# Mutating a nanobody against a DUF5753 domain-containing protein

The target was a DUF5753 domain-containing protein from Actinomycetes, possibly a single domain of it.

Target sequence: MTVQVAAKALEWSEAKMWRIETGQTSLRSHDVETMCRVYGASEELKIALMGLAKETKGKGWWHAYGDVIPDGFDLFIGLEEAAISREEYSPELVPGLLQTPDYARAIMRNNGHLHDEEIERLVQLRMRRQTLVNRLTAPPALQVVLNEAVVRRAVGGPAIMAAQLHRLAEANERPDISVRVVPFSAGAHRGLETGPFILMRFPTTGDGRNHEPPTVYVQGFTGALYLDKPHEIDCYTEAFAVISDVALSQEDSTALFRQRAGEMIGP

Starting nanobody and first template, numbered sequentially along the chain: QVQLVESGGGLVQAGGSLRLSCAASGSISRILSMGWYRQAPGKQRELVAAIYSNGLMSYADSVKGRFTLSRDNAKNTVYLQMNSLKPEDTAVYYCNVGSKGNYWGQGTQVTVSS

Here is the predicted structure of the unmutated complex.
Amino acid sequence: MTVQVAAKALEWSEAKMWRIETGQTSLRSHDVETMCRVYGASEELKIALMGLAKETKGKGWWHAYGDVIPDGFDLFIGLEEAAISREEYSPELVPGLLQTPDYARAIMRNNGHLHDEEIERLVQLRMRRQTLVNRLTAPPALQVVLNEAVVRRAVGGPAIMAAQLHRLAEANERPDISVRVVPFSAGAHRGLETGPFILMRFPTTGDGRNHEPPTVYVQGFTGALYLDKPHEIDCYTEAFAVISDVALSQEDSTALFRQRAGEMIGP
Amino acid sequence: QVQLVESGGGLVQAGGSLRLSCAASGSISRILSMGWYRQAPGKQRELVAAIYSNGLMSYADSVKGRFTLSRDNAKNTVYLQMNSLKPEDTAVYYCNVGSKGNYWGQGTQVTVSS
């Protein structure tokens, strides 16, 4: 059984298949076994997919962190590396690509049952992911909309959060990054129903074959969704547009970051 | 403020062509994305084509090979060349610019008769 036959049985796109085969997106053996159990795949298909998963696992930099990567998250990292644009709504947390090490550490410690070594490995992984926004060639266009709660909650205490807010202000000085805030005064908006999401788009040509479809990543508490059906993409495309329409301008959002940082350090 | 003016829509027979243009004016800096969305009656707004700050482009599957996005940086204008039009392409087409804010044109109707 070929890898292409296996991908069609699991309804993967040709572009997703190509990225897995070339090591652009990793696939873990545990993820394959779980999917095969859910879909009732034959033993031959399971063996082929597990072999592909092992072969692709060694091709990205994140495989050095295989000891701490949650199930399925390596697929996300691969997509994140390949994306040309990223639209993210985050109602509760600063996005991982924009976190300081101390903010990231504070979140992971609050999450309870990790040993210190695991926490530091996860922090290192998160910081390593951020190199994609600093790369010199074709950095992704990054559009982030935060709920105001994100800038109000003193994650890690006032000093850590103040430094985090300054990092967000600095991010807005970059030509390829926009971080904006939906204020509480906006009232009800579509983000209240969507929850957090990341919409990623990939390069295409006008000749129209063999490309990665757009993908929405939705992080749940014990797992994640990867949504790439056209209707799903259209729903989240509209959602980000209307959420973005009610956000503060980049300038006003930056002013809010600096104001909140100052208030946290006050007397 | 940023203002977007679309033109080029209209009625065309299936198999025909149209060229949409979107001229951006006002205080425009740091364009993150620029492109076209469309919305048919009773449907959600979908991305048709966009060009990003990194110079790369994304097209909807339904228009690949038929539509071509291009940009004239000197005029802050984006164009959508639409060839081999189908009745399914009937929609209001909106120009969108993502920069320091999110800006939309008023929309231009494209109608493709069978």

Every structure and outcome here reflects a computed view of the interface, with nothing measured at the bench.

## 1. Leu32→Tyr + Ser53→Ala

Leu32→Tyr + Ser53→Ala was predicted to impair binding severely. In the binder's CDR1, Leu32 had rested against target Gln143 and Asp176, while Ser53 in CDR2 grazed target Ala141 and Asp176. The mutant could not be placed reliably. Tyrosine may have been too bulky, though either mutation could have been responsible.

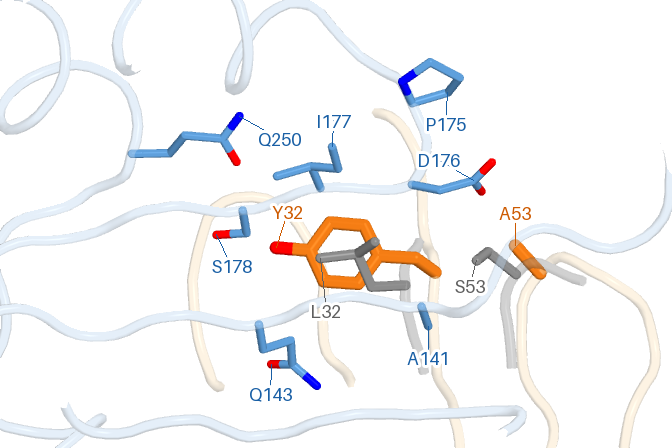
Leu32→Tyr + Ser53→Ala overlaid on the template's pose, with old side chains gray, new ones orange and target residues, including Gln143 and Asp176, blue. Each close-up shows one of several predicted models, with close polar atoms joined by dashes; the text goes by what most predictions agree on, which may be fewer bonds.

## 2. Arg30→Ser + Leu32→Ser

All told, the Arg30→Ser + Leu32→Ser mutant was expected to bind far more weakly. These CDR1 residues had covered target Pro175, Gln143 and Asp176. Two small, polar serines would offer that patch much less surface, which may explain why no dependable binding mode emerged.

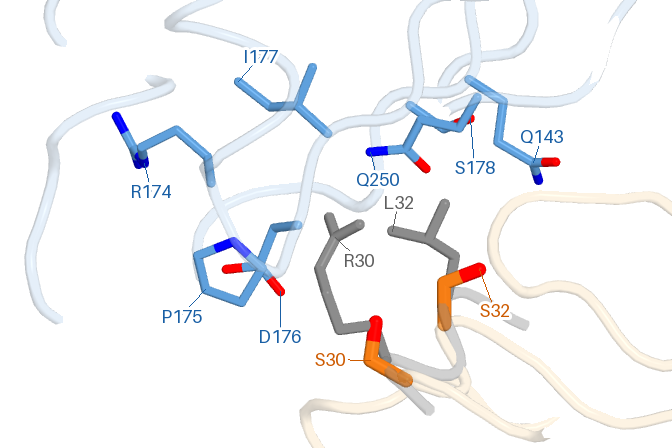
Arg30→Ser + Leu32→Ser overlaid on the template's pose near target Gln143, Pro175 and Asp176.

## 3. Ser33→Gly + Tyr59→His

Versus the template, Ser33→Gly + Tyr59→His was predicted to bind far worse. Binder Ser33 had only brushed target Gln143, while Tyr59 lay against target Thr204 and hydrogen-bonded to it through its own backbone. The mutant's placement was uncertain, and the old contacts did not explain so large a loss, since histidine can make the same backbone bond.

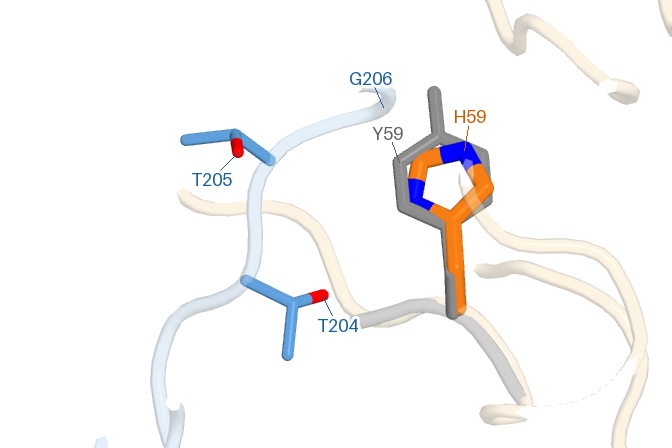
Tyr59→His overlaid on the template's pose beside target Thr204, Thr205 and Gly206.

## 4. Tyr52→Gly + Ser58→Ile

The short version for Tyr52→Gly + Ser58→Ile: much worse predicted binding. In CDR2, Tyr52 had covered target Ile84, Ser85 and Ala141, and Ser58 had sat loosely near target Arg201 and Phe202. No convincing complex formed. Removing the ring plausibly left a largely nonpolar patch bare, though isoleucine may also have crowded its site.

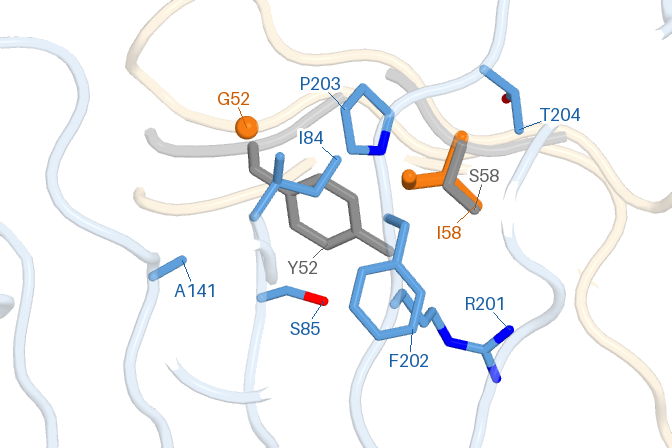
Tyr52→Gly + Ser58→Ile overlaid on the template's pose near target Ile84, Ala141 and Phe202.

## 5. Tyr52→Phe + Ser99→Lys

When the binder took on Tyr52→Phe + Ser99→Lys, its predicted engagement with the target was enhanced. Phe52 kept the packing against target Ile84, Ser85 and Ala141, so those contacts did not need the hydroxyl. In CDR3, Ser99 had scarcely reached target Ser178 and Gln250. Lys99 hydrogen-bonded to the backbone of target Arg174 and Ile177, lay against Pro175 and Gln250, and bonded to Ser178 through its own backbone.

Lysine's long chain and terminal amine suit distant backbone carbonyls, so it may have driven the gain, although neither mutation was tested alone. Elsewhere, binder Ser33 gained a hydrogen bond to target Gln143 and binder Asn102 gained one to the backbone of target Ala241, while binder Asp61 lost its bond to target His211. This mutant became the template.

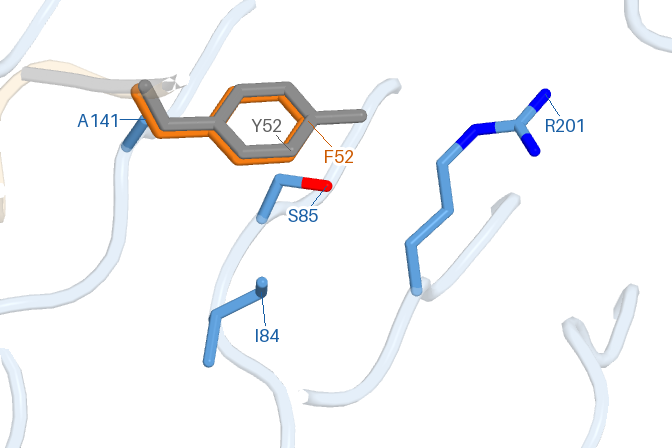
Tyr52→Phe beside target Ile84, Ser85, Ala141 and Arg201.

## 6. Phe52→Leu + Gly98→Arg

Phe52→Leu + Gly98→Arg, compared with the new template, produced much looser modelled binding. Phe52 had lain on target Ile84, Ser85 and Ala141, and Gly98 in CDR3 had skimmed target Gln143. Leucine lacks a flat aromatic face and arginine needs far more room than glycine, so either might account for the mutant's unsettled placement.

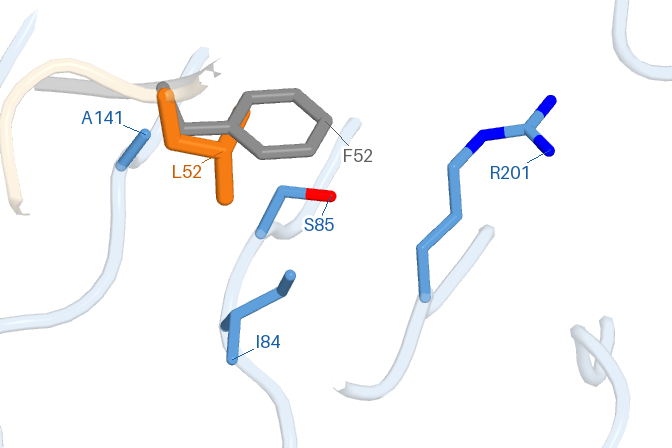
Phe52→Leu overlaid on the template's pose near target Ile84, Ser85 and Ala141.

## 7. Asn54→Ser + Asn102→His

Asn54→Ser + Asn102→His brought a large predicted impairment. In CDR2, Asn54 had hydrogen-bonded to the backbone of target Ile84 and Pro139. In CDR3, Asn102 had bonded to target Asp245 and the backbone of Ala241. The mutant gave no trustworthy structure, perhaps because neither replacement reproduced the reach and geometry of an amide.

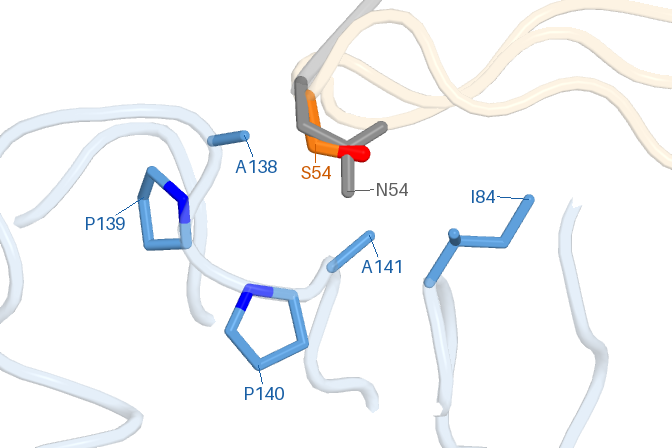
Asn54→Ser overlaid on the template's pose near target Ile84, Ala138 and Pro139.

## 8. Ser53→Trp + Asn102→His

Overall, the Ser53→Trp + Asn102→His mutant was computed to bind far more weakly. Binder Ser53 had nestled against target Asp176, where tryptophan might not fit. The new contacts could not be established, and because His102 also appeared in the previous mutant, it remained a possible shared cause.

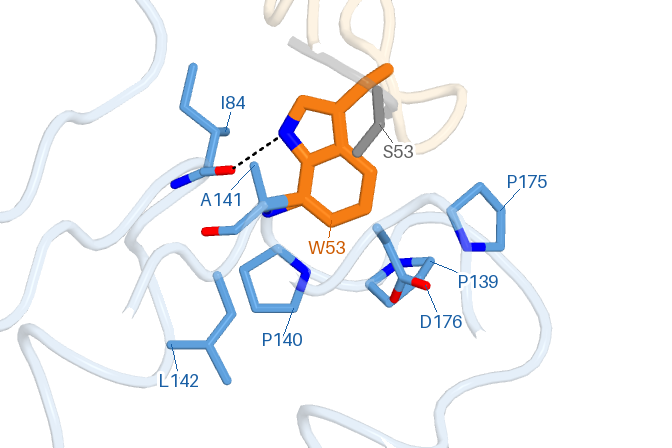
Ser53→Trp near target Pro140, Ala141 and Asp176.

## 9. Leu32→Phe + Gly101→Leu

Against the template, Leu32→Phe + Gly101→Leu was expected to bind much worse. Binder Leu32 had fitted among target Ala141, Gln143, Asp176 and Ile177, while Gly101 in CDR3 lightly met target Arg180. No clear docking emerged. A ring at 32 may again have been too large, or losing glycine may have strained CDR3.

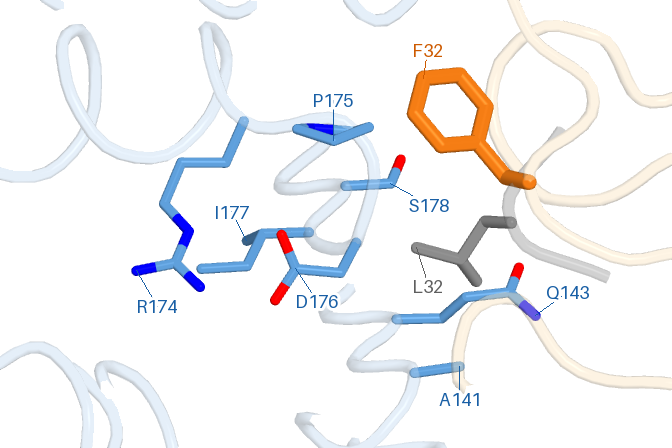
Leu32→Phe overlaid on the template's pose among target Ala141, Gln143, Asp176 and Ile177.

## 10. Asn54→Leu + Lys99→Gln

In brief, Asn54→Leu + Lys99→Gln meant far poorer predicted binding. Both original side chains had hydrogen-bonded to the target's backbone, Asn54 at Ile84 and Pro139, and Lys99 at Arg174 and Ile177. Leucine's side chain cannot make such bonds, and glutamine is shorter than lysine and uncharged. Weakening both anchors could explain why the binder's position became uncertain.

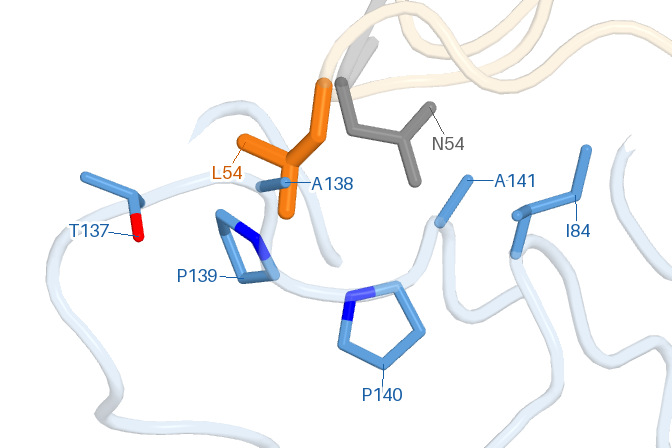
Asn54→Leu overlaid on the template's pose near target Ile84, Ala138 and Pro139.

## 11. Phe52→Thr + Asn54→Leu

With Phe52→Thr + Asn54→Leu, the binder's modelled engagement was badly impaired. The ring and the amide had both engaged target Ile84, one by packing and the other by a hydrogen bond. The mutant, which lacked a reliable pose, probably mismatched both sites by making the nonpolar position polar and the polar one nonpolar.

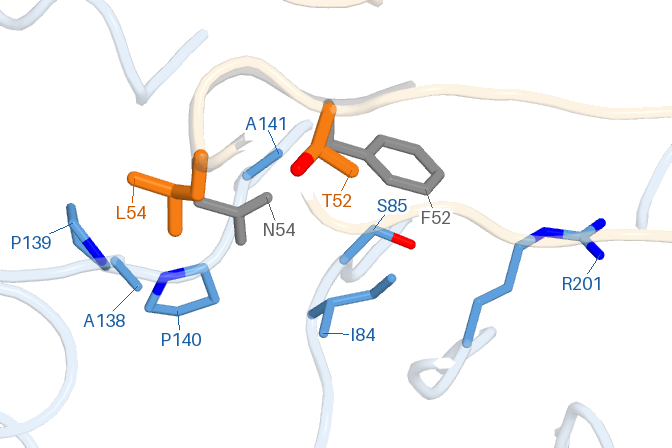
Phe52→Thr + Asn54→Leu overlaid on the template's pose near target Ile84, Pro139 and Ala141.

## 12. Phe52→Tyr + Asn102→Glu

Relative to the template, Phe52→Tyr + Asn102→Glu produced far looser predicted binding. Its contacts were unresolved, but Tyr52 had covered the same target residues as Phe52 in the starting design, which cast more suspicion on Glu102. That mutation would put a negative charge beside target Asp245, where asparagine had made a hydrogen bond.

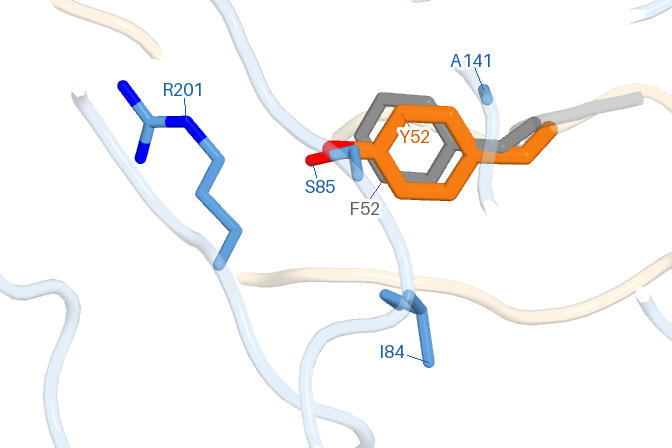
Phe52→Tyr overlaid on the template's pose beside target Ile84, Ser85 and Ala141.

## 13. Arg30→Ala + Ser58→Thr

Arg30→Ala + Ser58→Thr was a predicted improvement. Binder Arg30 had only glanced off target Pro175 in the template, whereas Ala30 settled against it. Binder Ser58 had leaned on target Arg201, and Thr58 instead hydrogen-bonded to the backbone of target Phe202. Threonine's extra methyl group may have helped orient its hydroxyl.

Binder Lys99 also gained a bond to the backbone of target Asn172. The two mutations' contributions could not be separated, and both were carried into the new template.

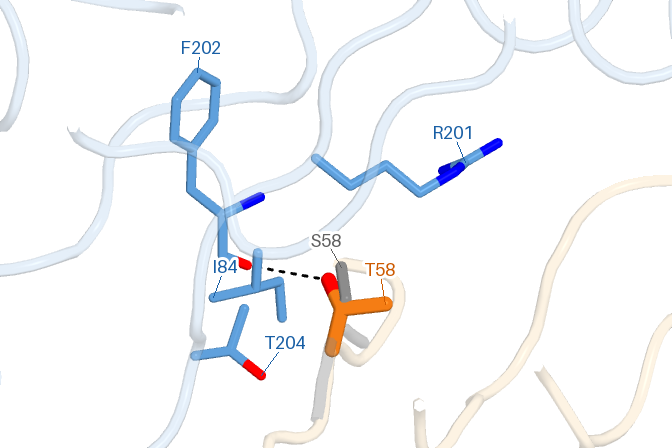
Ser58→Thr beside target Arg201, Phe202 and Thr204.

## 14. Leu32→Ile + Tyr59→His

All told, the Leu32→Ile + Tyr59→His mutant was predicted to bind about as well as the template. Ile32 kept most of leucine's contacts, trading target Ser178 for Leu142. His59 retained the packing and backbone bond with target Thr204 and added a side-chain hydrogen bond. This tolerance hinted that Gly33 had been the problem in mutant 3, although the template then was different. Neither mutation was kept.

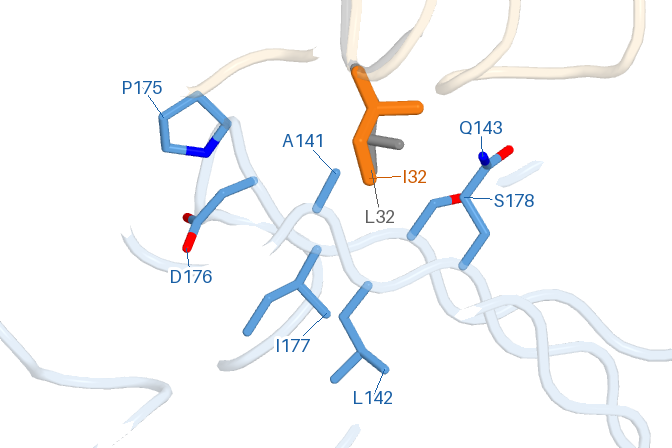
Leu32→Ile among target Ala141, Leu142, Gln143 and Asp176.

## 15. Phe52→Leu + Thr58→Ile

Versus the template, Phe52→Leu + Thr58→Ile was computed to bind far worse. The mutations removed the ring covering target Ile84, Ser85 and Ala141 and the hydroxyl bonded to the backbone of target Phe202. The binder found no well-defined position, and either loss could have been the reason.

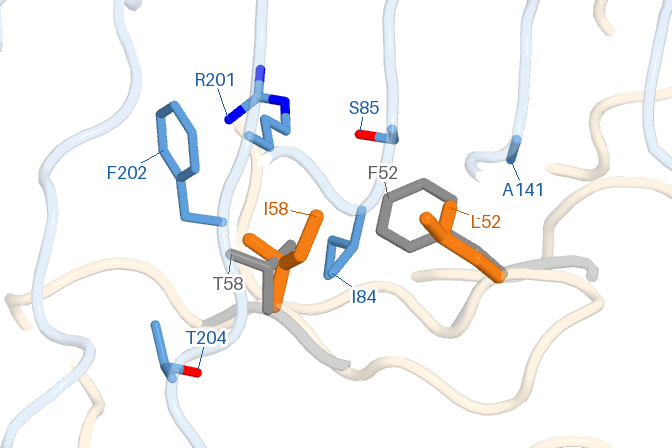
Phe52→Leu + Thr58→Ile overlaid on the template's pose near target Ile84, Ala141 and Phe202.

## 16. Thr58→Asp + Lys99→Ser

The short version for Thr58→Asp + Lys99→Ser: much weaker expected binding. Asp58 exchanged the bond to target Phe202 for a salt bridge with target Arg201 and hydrogen bonds to Thr204 and His211. Ser99 gave up lysine's bonds to the backbone of target Asn172, Arg174 and Ile177, and merely grazed Ser178 and Gln250.

Binder Lys100 picked up contacts with target Asn172 and Gln250, and binder Lys64 with target Thr204, but the binder's Ser33, Ser53 and Asn102 all lost interactions. The new salt bridge apparently could not offset these losses, so an attractive contact needs to be judged alongside the rest of the interface.

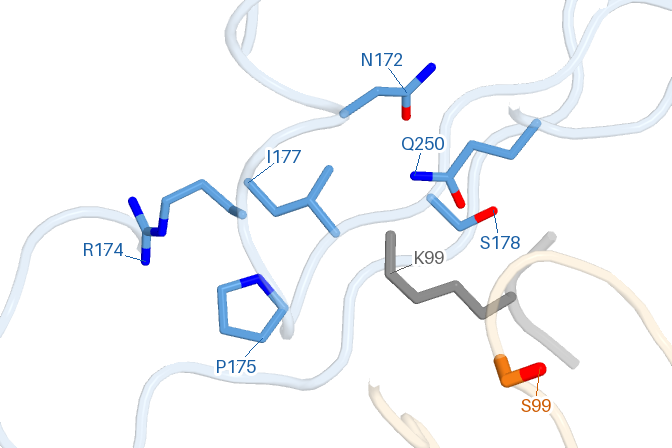
Lys99→Ser near target Asn172, Arg174, Ile177 and Gln250.

## 17. Phe52→Tyr + Asn102→Ser

When the binder took on Phe52→Tyr + Asn102→Ser, its predicted engagement was sharply impaired. Binder Asn102 had reached target Ala241, Ser244 and Asp245, and serine may have been too short to do so. Without a credible pose, a cost from the restored hydroxyl at binder position 52 could not be excluded.

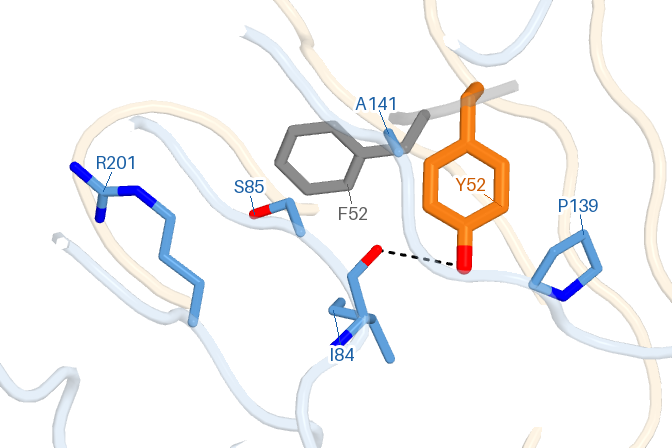
Phe52→Tyr near target Ile84, Ser85, Pro139 and Ala141.

## What this target wants from a binder

The best design was mutant 13, carrying Arg30→Ala + Tyr52→Phe + Ser58→Thr + Ser99→Lys. Its interface was modelled with confidence, and it was predicted to bind far better than the starting nanobody.

Final sequence: QVQLVESGGGLVQAGGSLRLSCAASGSISAILSMGWYRQAPGKQRELVAAIFSNGLMTYADSVKGRFTLSRDNAKNTVYLQMNSLKPEDTAVYYCNVGKKGNYWGQGTQVTVSS

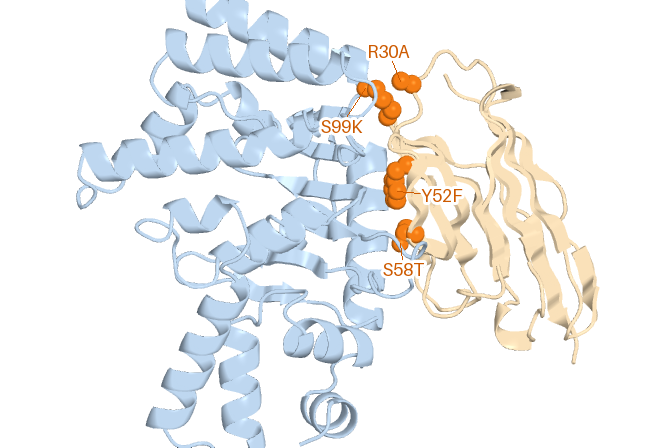
The final complex, with the target pale blue, the binder pale orange and side chains that differ from the start as orange spheres.

The predictions favored binder side chains that hydrogen-bond to the target's backbone: a long, positive lysine at 99 for Asn172, Arg174 and Ile177, threonine at 58 for Phe202, and asparagine at 54 for Ile84 and Pro139. Asparagine was also favored at 102, bridging target Ala241 and Asp245.

For packing, they favored phenylalanine at binder position 52 over target Ile84, Ser85 and Ala141, and leucine or isoleucine at 32 beside target Gln143 and Asp176. Small residues suited binder positions 30, 33 and 53, while 59 accepted tyrosine or histidine. Framework residues Tyr37, Arg45 and Trp104 engaged the target's helical surface, including a salt bridge from Arg45 to target Glu238, but were never varied.

The predictions disfavored binders with a ring or serine at 32, no ring at 52, bulk at 53, 98 or 101, isoleucine or aspartate at 58, a shorter residue at 99, or any tested replacement of Asn54 or Asn102. Because every mutation came paired with another, these preferences for individual positions remain inferences.